# Reading a minibinder's interface with HlyU

The target was the transcriptional activator HlyU from Gammaproteobacteria.

Target sequence: MGIFSSIANLFSGSGTDNSVPAADPVEHNGFTITPTPQSDQGQYRVCAIITKGEGETQKQHNFIRSDLVASRDECIELTVRKAKMTIDQMGDQIF

Starting binder sequence: SNYYLVVVILREPNGNSNSIEGEVLAVRRDRRRWRVTFRFDGRIYRLVFDRSKVRVRRRDLDGYRILRLTAPLPKGRTLVATVSRPLQ

A model of the two together, with the target as the first chain:
């Protein structure tokens, strides 16, 4: 079992398109942040989908963090804040 | 550890990507490798980058020092680990 197998497991699973309820999107510096808080044992995990572009050339970034927050609304607020920070630090290099 | 936060990004050849953020436990470098040990979702992970294949960039941004390690993976993928520490 190589280190690449461990990384694959880190990113395996749903994230991408399942029935995760999304919150209203937020625009930031040409990126769209769509929070997708993931319910985990009575708490919510900081998760979002960050996109840029339209149509067939749209790029998608699954933004997954370890933070667990009891309130869905607070989770969404934290998700947006962290996503904005990541966009500010990395820009298009998140893709 | 001086570094406290890591963002790990897996880039796919089609331009899509995924990232997670973990708590840094150690960042080590020797002659052959960079090693980043971090915690995510209660589990400990270690990334090992071959120094002959990794690209390393250092940037200071918004009061933080950011070290970015980028390496190719099989099937055209790319692994990026970005570790951060406050400058002071």

Nothing here was measured; every structure and every effect on binding was a model's prediction.

## The paired strands and their surroundings

We began with two binder edits, S19D and V48L. Ser19, on strand 2, hydrogen-bonded to target His61 and Arg65, while Val48 touched target Ile3. The pair was predicted to diminish binding and gave no reliable pose. Aspartate may have suited the serine's site poorly, but the edits were not separated. Only an improvement replaced the parent, our best design so far, so the start remained.

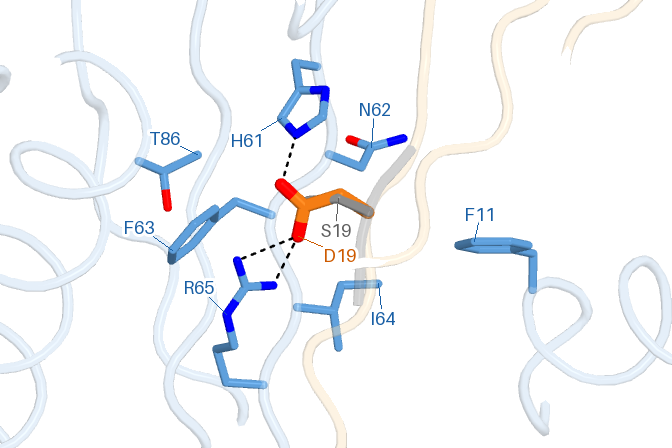
S19D near target His61 and Arg65, with the old side chain gray, the new one orange and target residues blue. Dashes in these pictures mark polar contacts in a single prediction; only those that persist from model to model count as bonds in the text.

Step two combined S19H, R46L and R59H. Ser19 also paired its backbone with target Asn62 and Ile64; Arg46 grazed target Ile3, and Arg59 had no lasting contact. By the model, this variant was far less likely to bind. It could not be placed with confidence, perhaps because histidine crowded the paired strands.

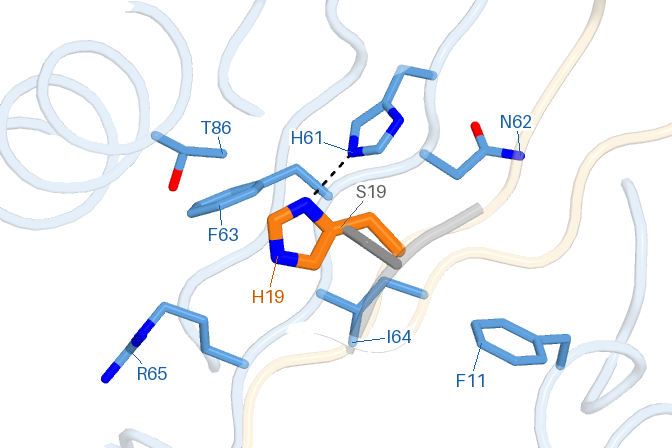
S19H among target His61, Asn62, Ile64 and Arg65.

Next, V48I enlarged the side chain resting on target Ile3. The edit was predicted to be harmless. Isoleucine kept that contact, its extra carbon apparently adding little.

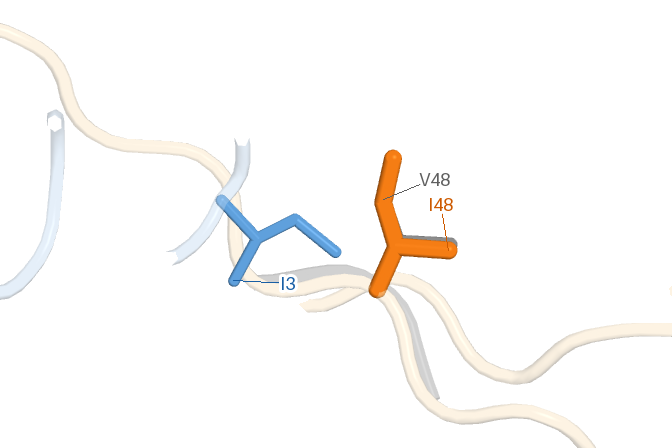
V48I beside target Ile3.

S17R replaced a serine that paired with target Gln60 and Asn62 and hydrogen-bonded to target His61 and the Ile94 backbone. Predicted binding fell sharply. No dependable pose emerged, and arginine was probably too long for this site.

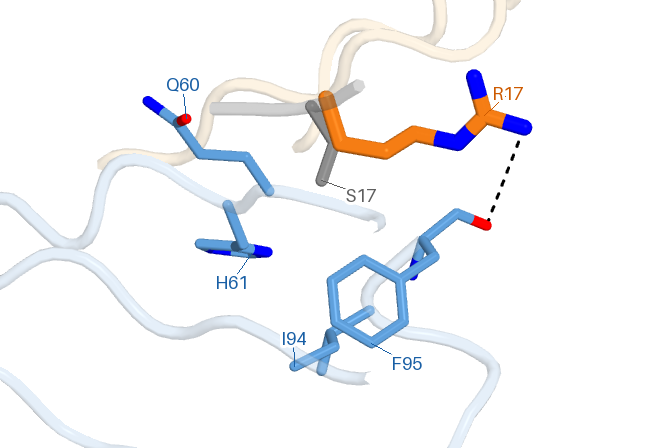
S17R near target Gln60, His61 and Ile94.

In a binder loop, D41E lengthened the acid that formed a salt bridge with target Arg45. Predicted binding hardly moved. The bridge survived, suggesting that either acid could reach, although binder Ser19 and Phe40 each lost a contact with target Arg65.

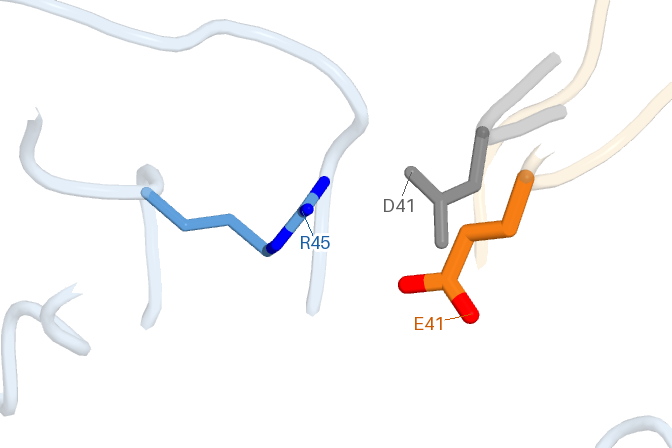
D41E opposite target Arg45.

Back on strand 2, E21W replaced a glutamate that bridged to target Arg65 and Lys82 while lying near the like charge of target Asp67. The variant was predicted to bind far worse, with no settled pose. The bulky ring may have been responsible, with the lost charge a possible contributor.

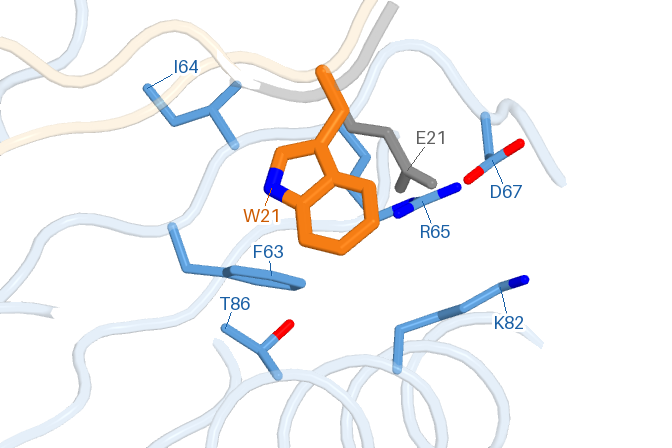
E21W near target Arg65, Asp67 and Lys82.

Step seven was N16R, at an asparagine that hydrogen-bonded to the backbone of target Gln60. It was predicted to boost binding and gave us a new parent. Arginine itself only brushed Gln60, but binder Gly15 gained a backbone hydrogen bond to that residue. Binder Ser17 and Arg68 also gained packing on target Phe95 and Met90, respectively. The benefit plausibly came from these indirect gains, despite some lost contacts with target Arg65.

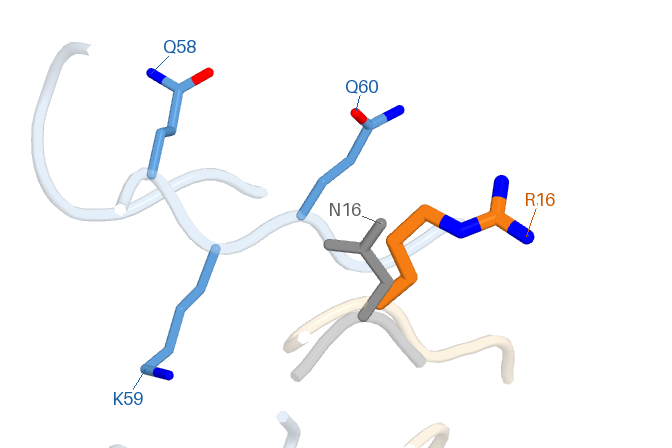
N16R alongside target Gln58, Lys59 and Gln60.

## Strand 1 and the flanking target helices

R11W changed a strand 1 arginine that lay against target Phe95 and hydrogen-bonded to the backbone of target Gln93. The model rated it much less likely to bind and found no convincing pose. Rigid tryptophan probably could not mimic a flexible chain with a polar tip.

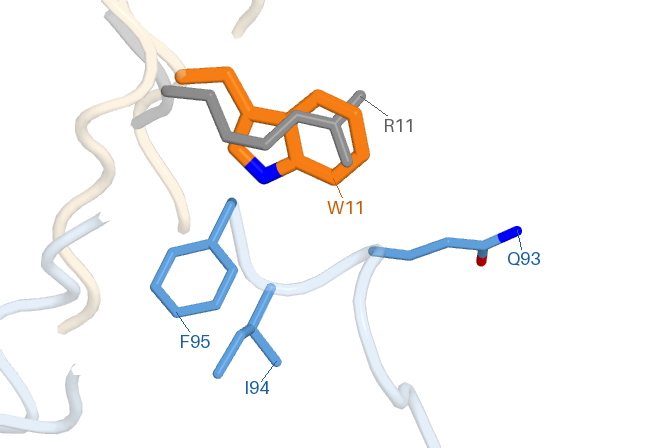
R11W by target Gln93, Ile94 and Phe95.

I20V trimmed a strand 2 side chain nestled against target Leu10 and Phe11. The predicted effect was neutral. Valine kept both contacts, and binder Val8 now met target Leu10, perhaps making up for the lost volume.

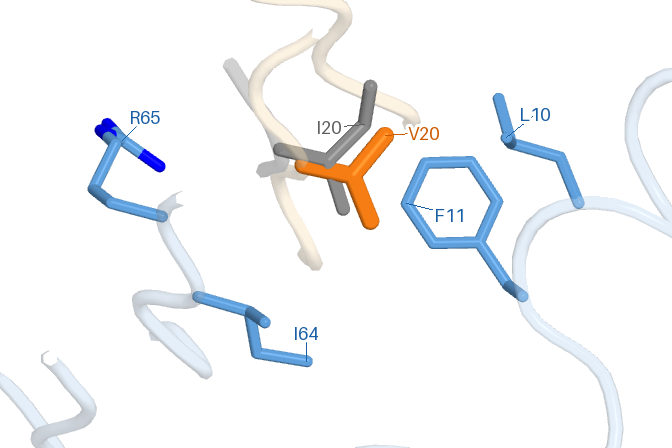
I20V with target Leu10, Phe11 and Ile64.

Step ten brought I9L, R11K and I66Y. Ile9 touched target Met90, Arg11 held target Gln93 and Phe95, and Ile66 had no consistent partner. Together they were predicted to be helpful, and all three were carried forward. Leucine packed against target Ile94, lysine preserved arginine's contacts, and tyrosine skimmed target Gln89. Binder Phe40 also reached target Ile64. Better hydrophobic fit was a plausible cause, though no single edit could take the credit.

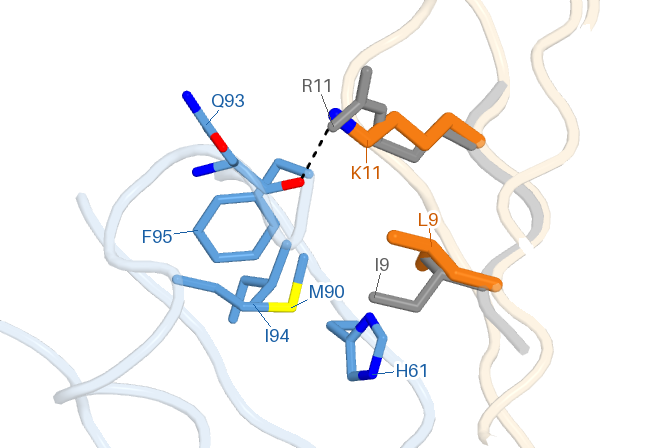
R11K and I9L near target Met90, Gln93, Ile94 and Phe95.

Then came V7Y, G15Y and E21L. Val7 touched target Arg65, Gly15 paired with target Gln60, and Glu21 bonded to target Ile64, Ser66 and Lys82. The variant was predicted to bind about as well as the parent. Tyr7 met target Thr86 and Met90, Tyr15 met target Lys59 and Phe95, and Leu21 kept only its packing on target Arg65. New packing may have offset the lost polar bonds, so glutamate was not indispensable here.

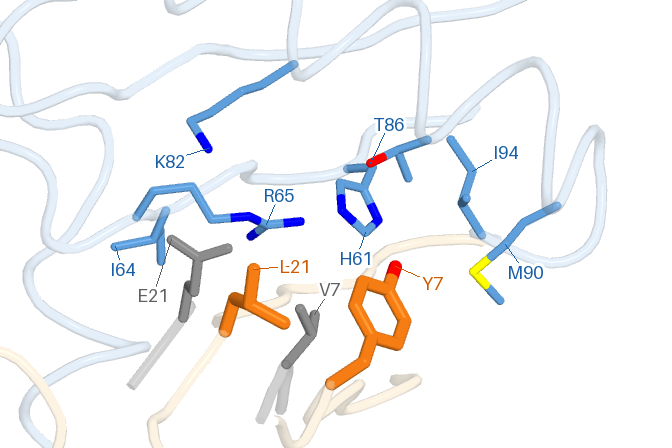
E21L and V7Y with target Arg65, Lys82, Thr86 and Met90.

V7L and Y66H changed that same valine and the tyrosine skimming target Gln89. The model saw little difference in binding. Leucine switched to target Met90, and histidine made no lasting contact. Binder Glu21 traded hydrogen bonds for a salt bridge with target Arg65, possibly an even exchange.

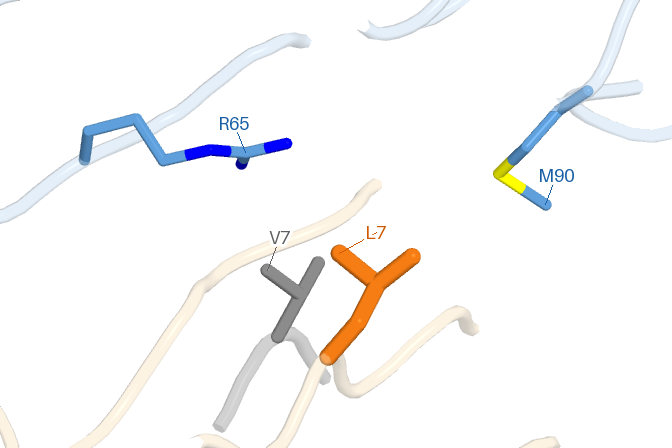
V7L near target Arg65 and Met90.

Step thirteen paired V8L with R16K. Val8 sat against target Leu10 and Phe11, and in this parent Arg16 hydrogen-bonded to target Gln60. The combination was predicted to be harmful. Both new side chains merely grazed those partners, and binder Phe40 lost target Ile64. Either edit could have loosened the fit.

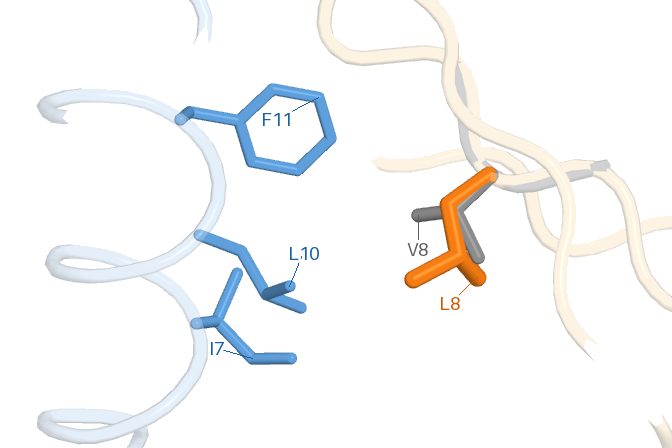
V8L facing target Ile7, Leu10 and Phe11.

N18M, S19I and R59Q followed. Asn18 touched target Phe11 and hydrogen-bonded to target Asn62, Ser19 bonded to target His61 and Arg65, and Arg59 brushed target Gln89. They were predicted to diminish binding greatly, leaving no trustworthy pose. Every variant that replaced Ser19 had fared poorly, suggesting a need for serine, though that position was never edited alone.

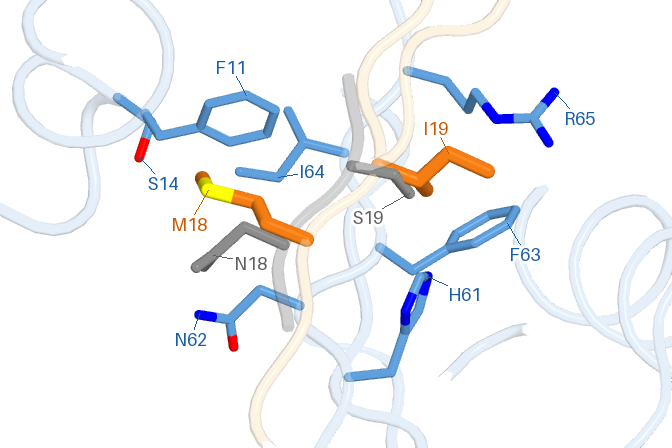
S19I and N18M near target Phe11, His61, Asn62 and Arg65.

## Around target Gln89 and the amino terminus

On strand 5, R59F and L61E changed two residues that only glanced off target Gln89. This variant was predicted to bind better and became the parent. Glu61 now packed against that glutamine, while Phe59 stayed marginal, and binder Glu21 gained packing on target Ser66. Glutamate may have suited the polar neighbor, but these small shifts did not clearly explain the gain.

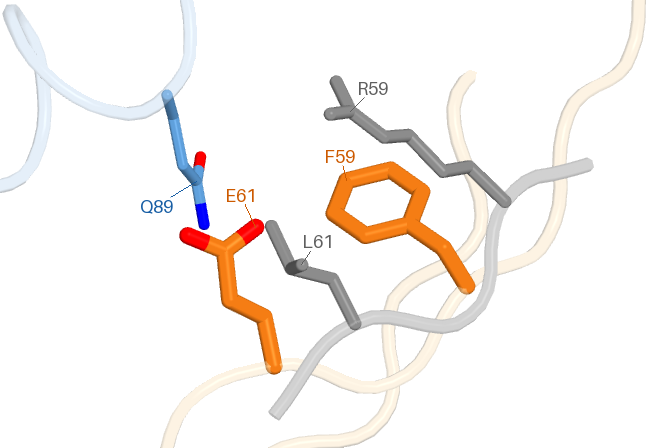
L61E and R59F beside target Gln89.

S17Y and L73Y replaced the serine bonded to target His61 and a leucine lying on target Met1 and Phe4. Binding became far less likely, by the model, and the pose was uncertain. As with arginine, a large residue at position 17 probably lacked room, although L73Y may have contributed.

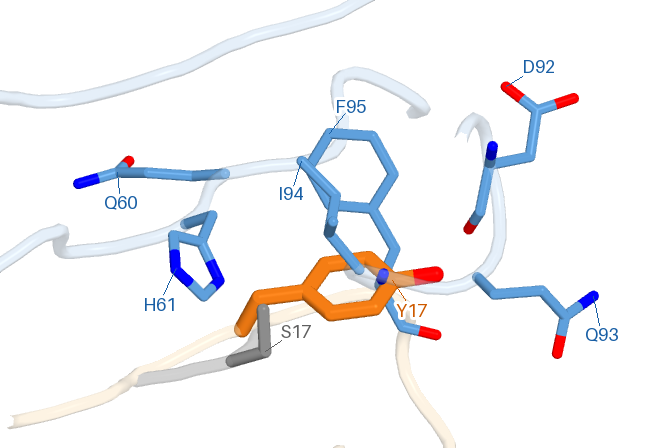
S17Y, laid onto the parent's pose, near target Gln60, His61 and Ile94.

V48I returned alongside D50K. Val48 now shared a backbone hydrogen bond with target Gly2, and Asp50 lightly touched target Met1. Predicted binding was essentially unchanged. Ile48 only grazed target Ile3 and Lys50 found no regular partner, suggesting that this edge contributed little.

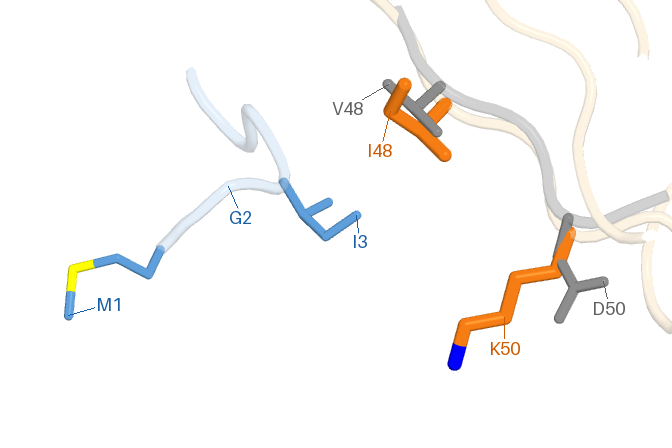
V48I and D50K by target Met1, Gly2 and Ile3.

On strand 6, R68L replaced an arginine that hydrogen-bonded to target Gln89 and leaned on target Met90. The variant was predicted to bind worse. Leucine held neither contact, presumably lacking the reach and the polar tip, and new packing between binder Arg46 and target Phe4 did not appear to compensate.

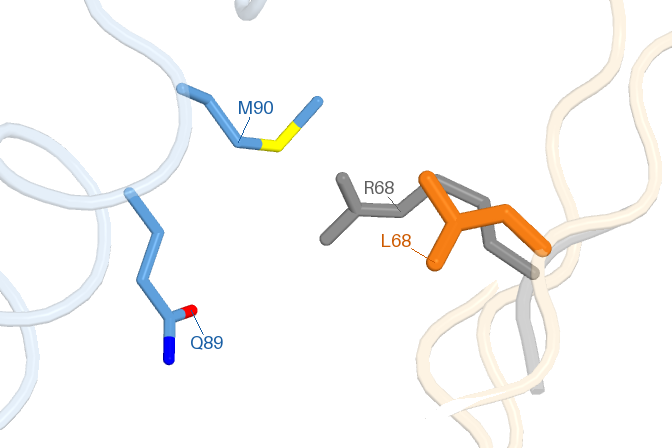
R68L opposite target Gln89 and Met90.

Y45F removed the hydroxyl from a strand 4 ring resting on target Leu10. The model judged it harmless, without a gain. Phenylalanine made the same contact, so the ring seemed to be what mattered.

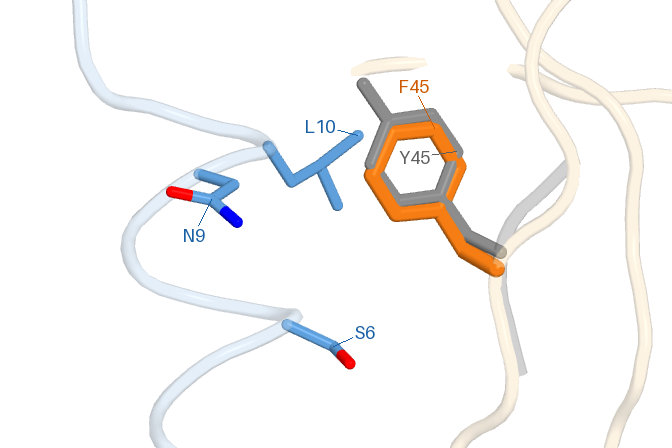
Y45F near target Ser6, Asn9 and Leu10.

## The whole interface

The best design came from step fifteen and carried I9L, R11K, N16R, R59F, L61E and I66Y. It was predicted to bind far better than the start, with a confidently modelled interface.

Final binder sequence: SNYYLVVVLLKEPNGRSNSIEGEVLAVRRDRRRWRVTFRFDGRIYRLVFDRSKVRVRRFDEDGYRYLRLTAPLPKGRTLVATVSRPLQ

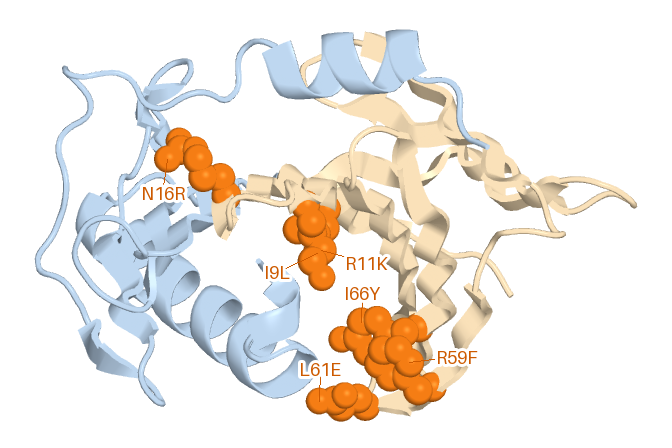
The final complex, with the target pale blue, the binder pale orange and side chains that differ from the start as orange spheres.

So what did HlyU want from a binder? The predictions favored pairing binder residues 15 to 21 with the target strand from Gln60 to Ile64, with small, polar serines at 17 and 19 and arginine at 16. Beside that pairing, hydrophobic binder residues 8, 10, 20, 38, 40 and 45 covered the patch formed by target Leu10 and Phe11.

Toward the target's other end, the favored design put leucine at 9 against target Ile94, a flexible, positive residue at 11 by target Gln93 and Phe95, and Glu61 and Arg68 against target Gln89. The predictions argued against bulk at 17, tryptophan at 11 or 21, and leucine at 68. Less certainly, they also discouraged replacing Ser19 or combining leucine at 8 with lysine at 16.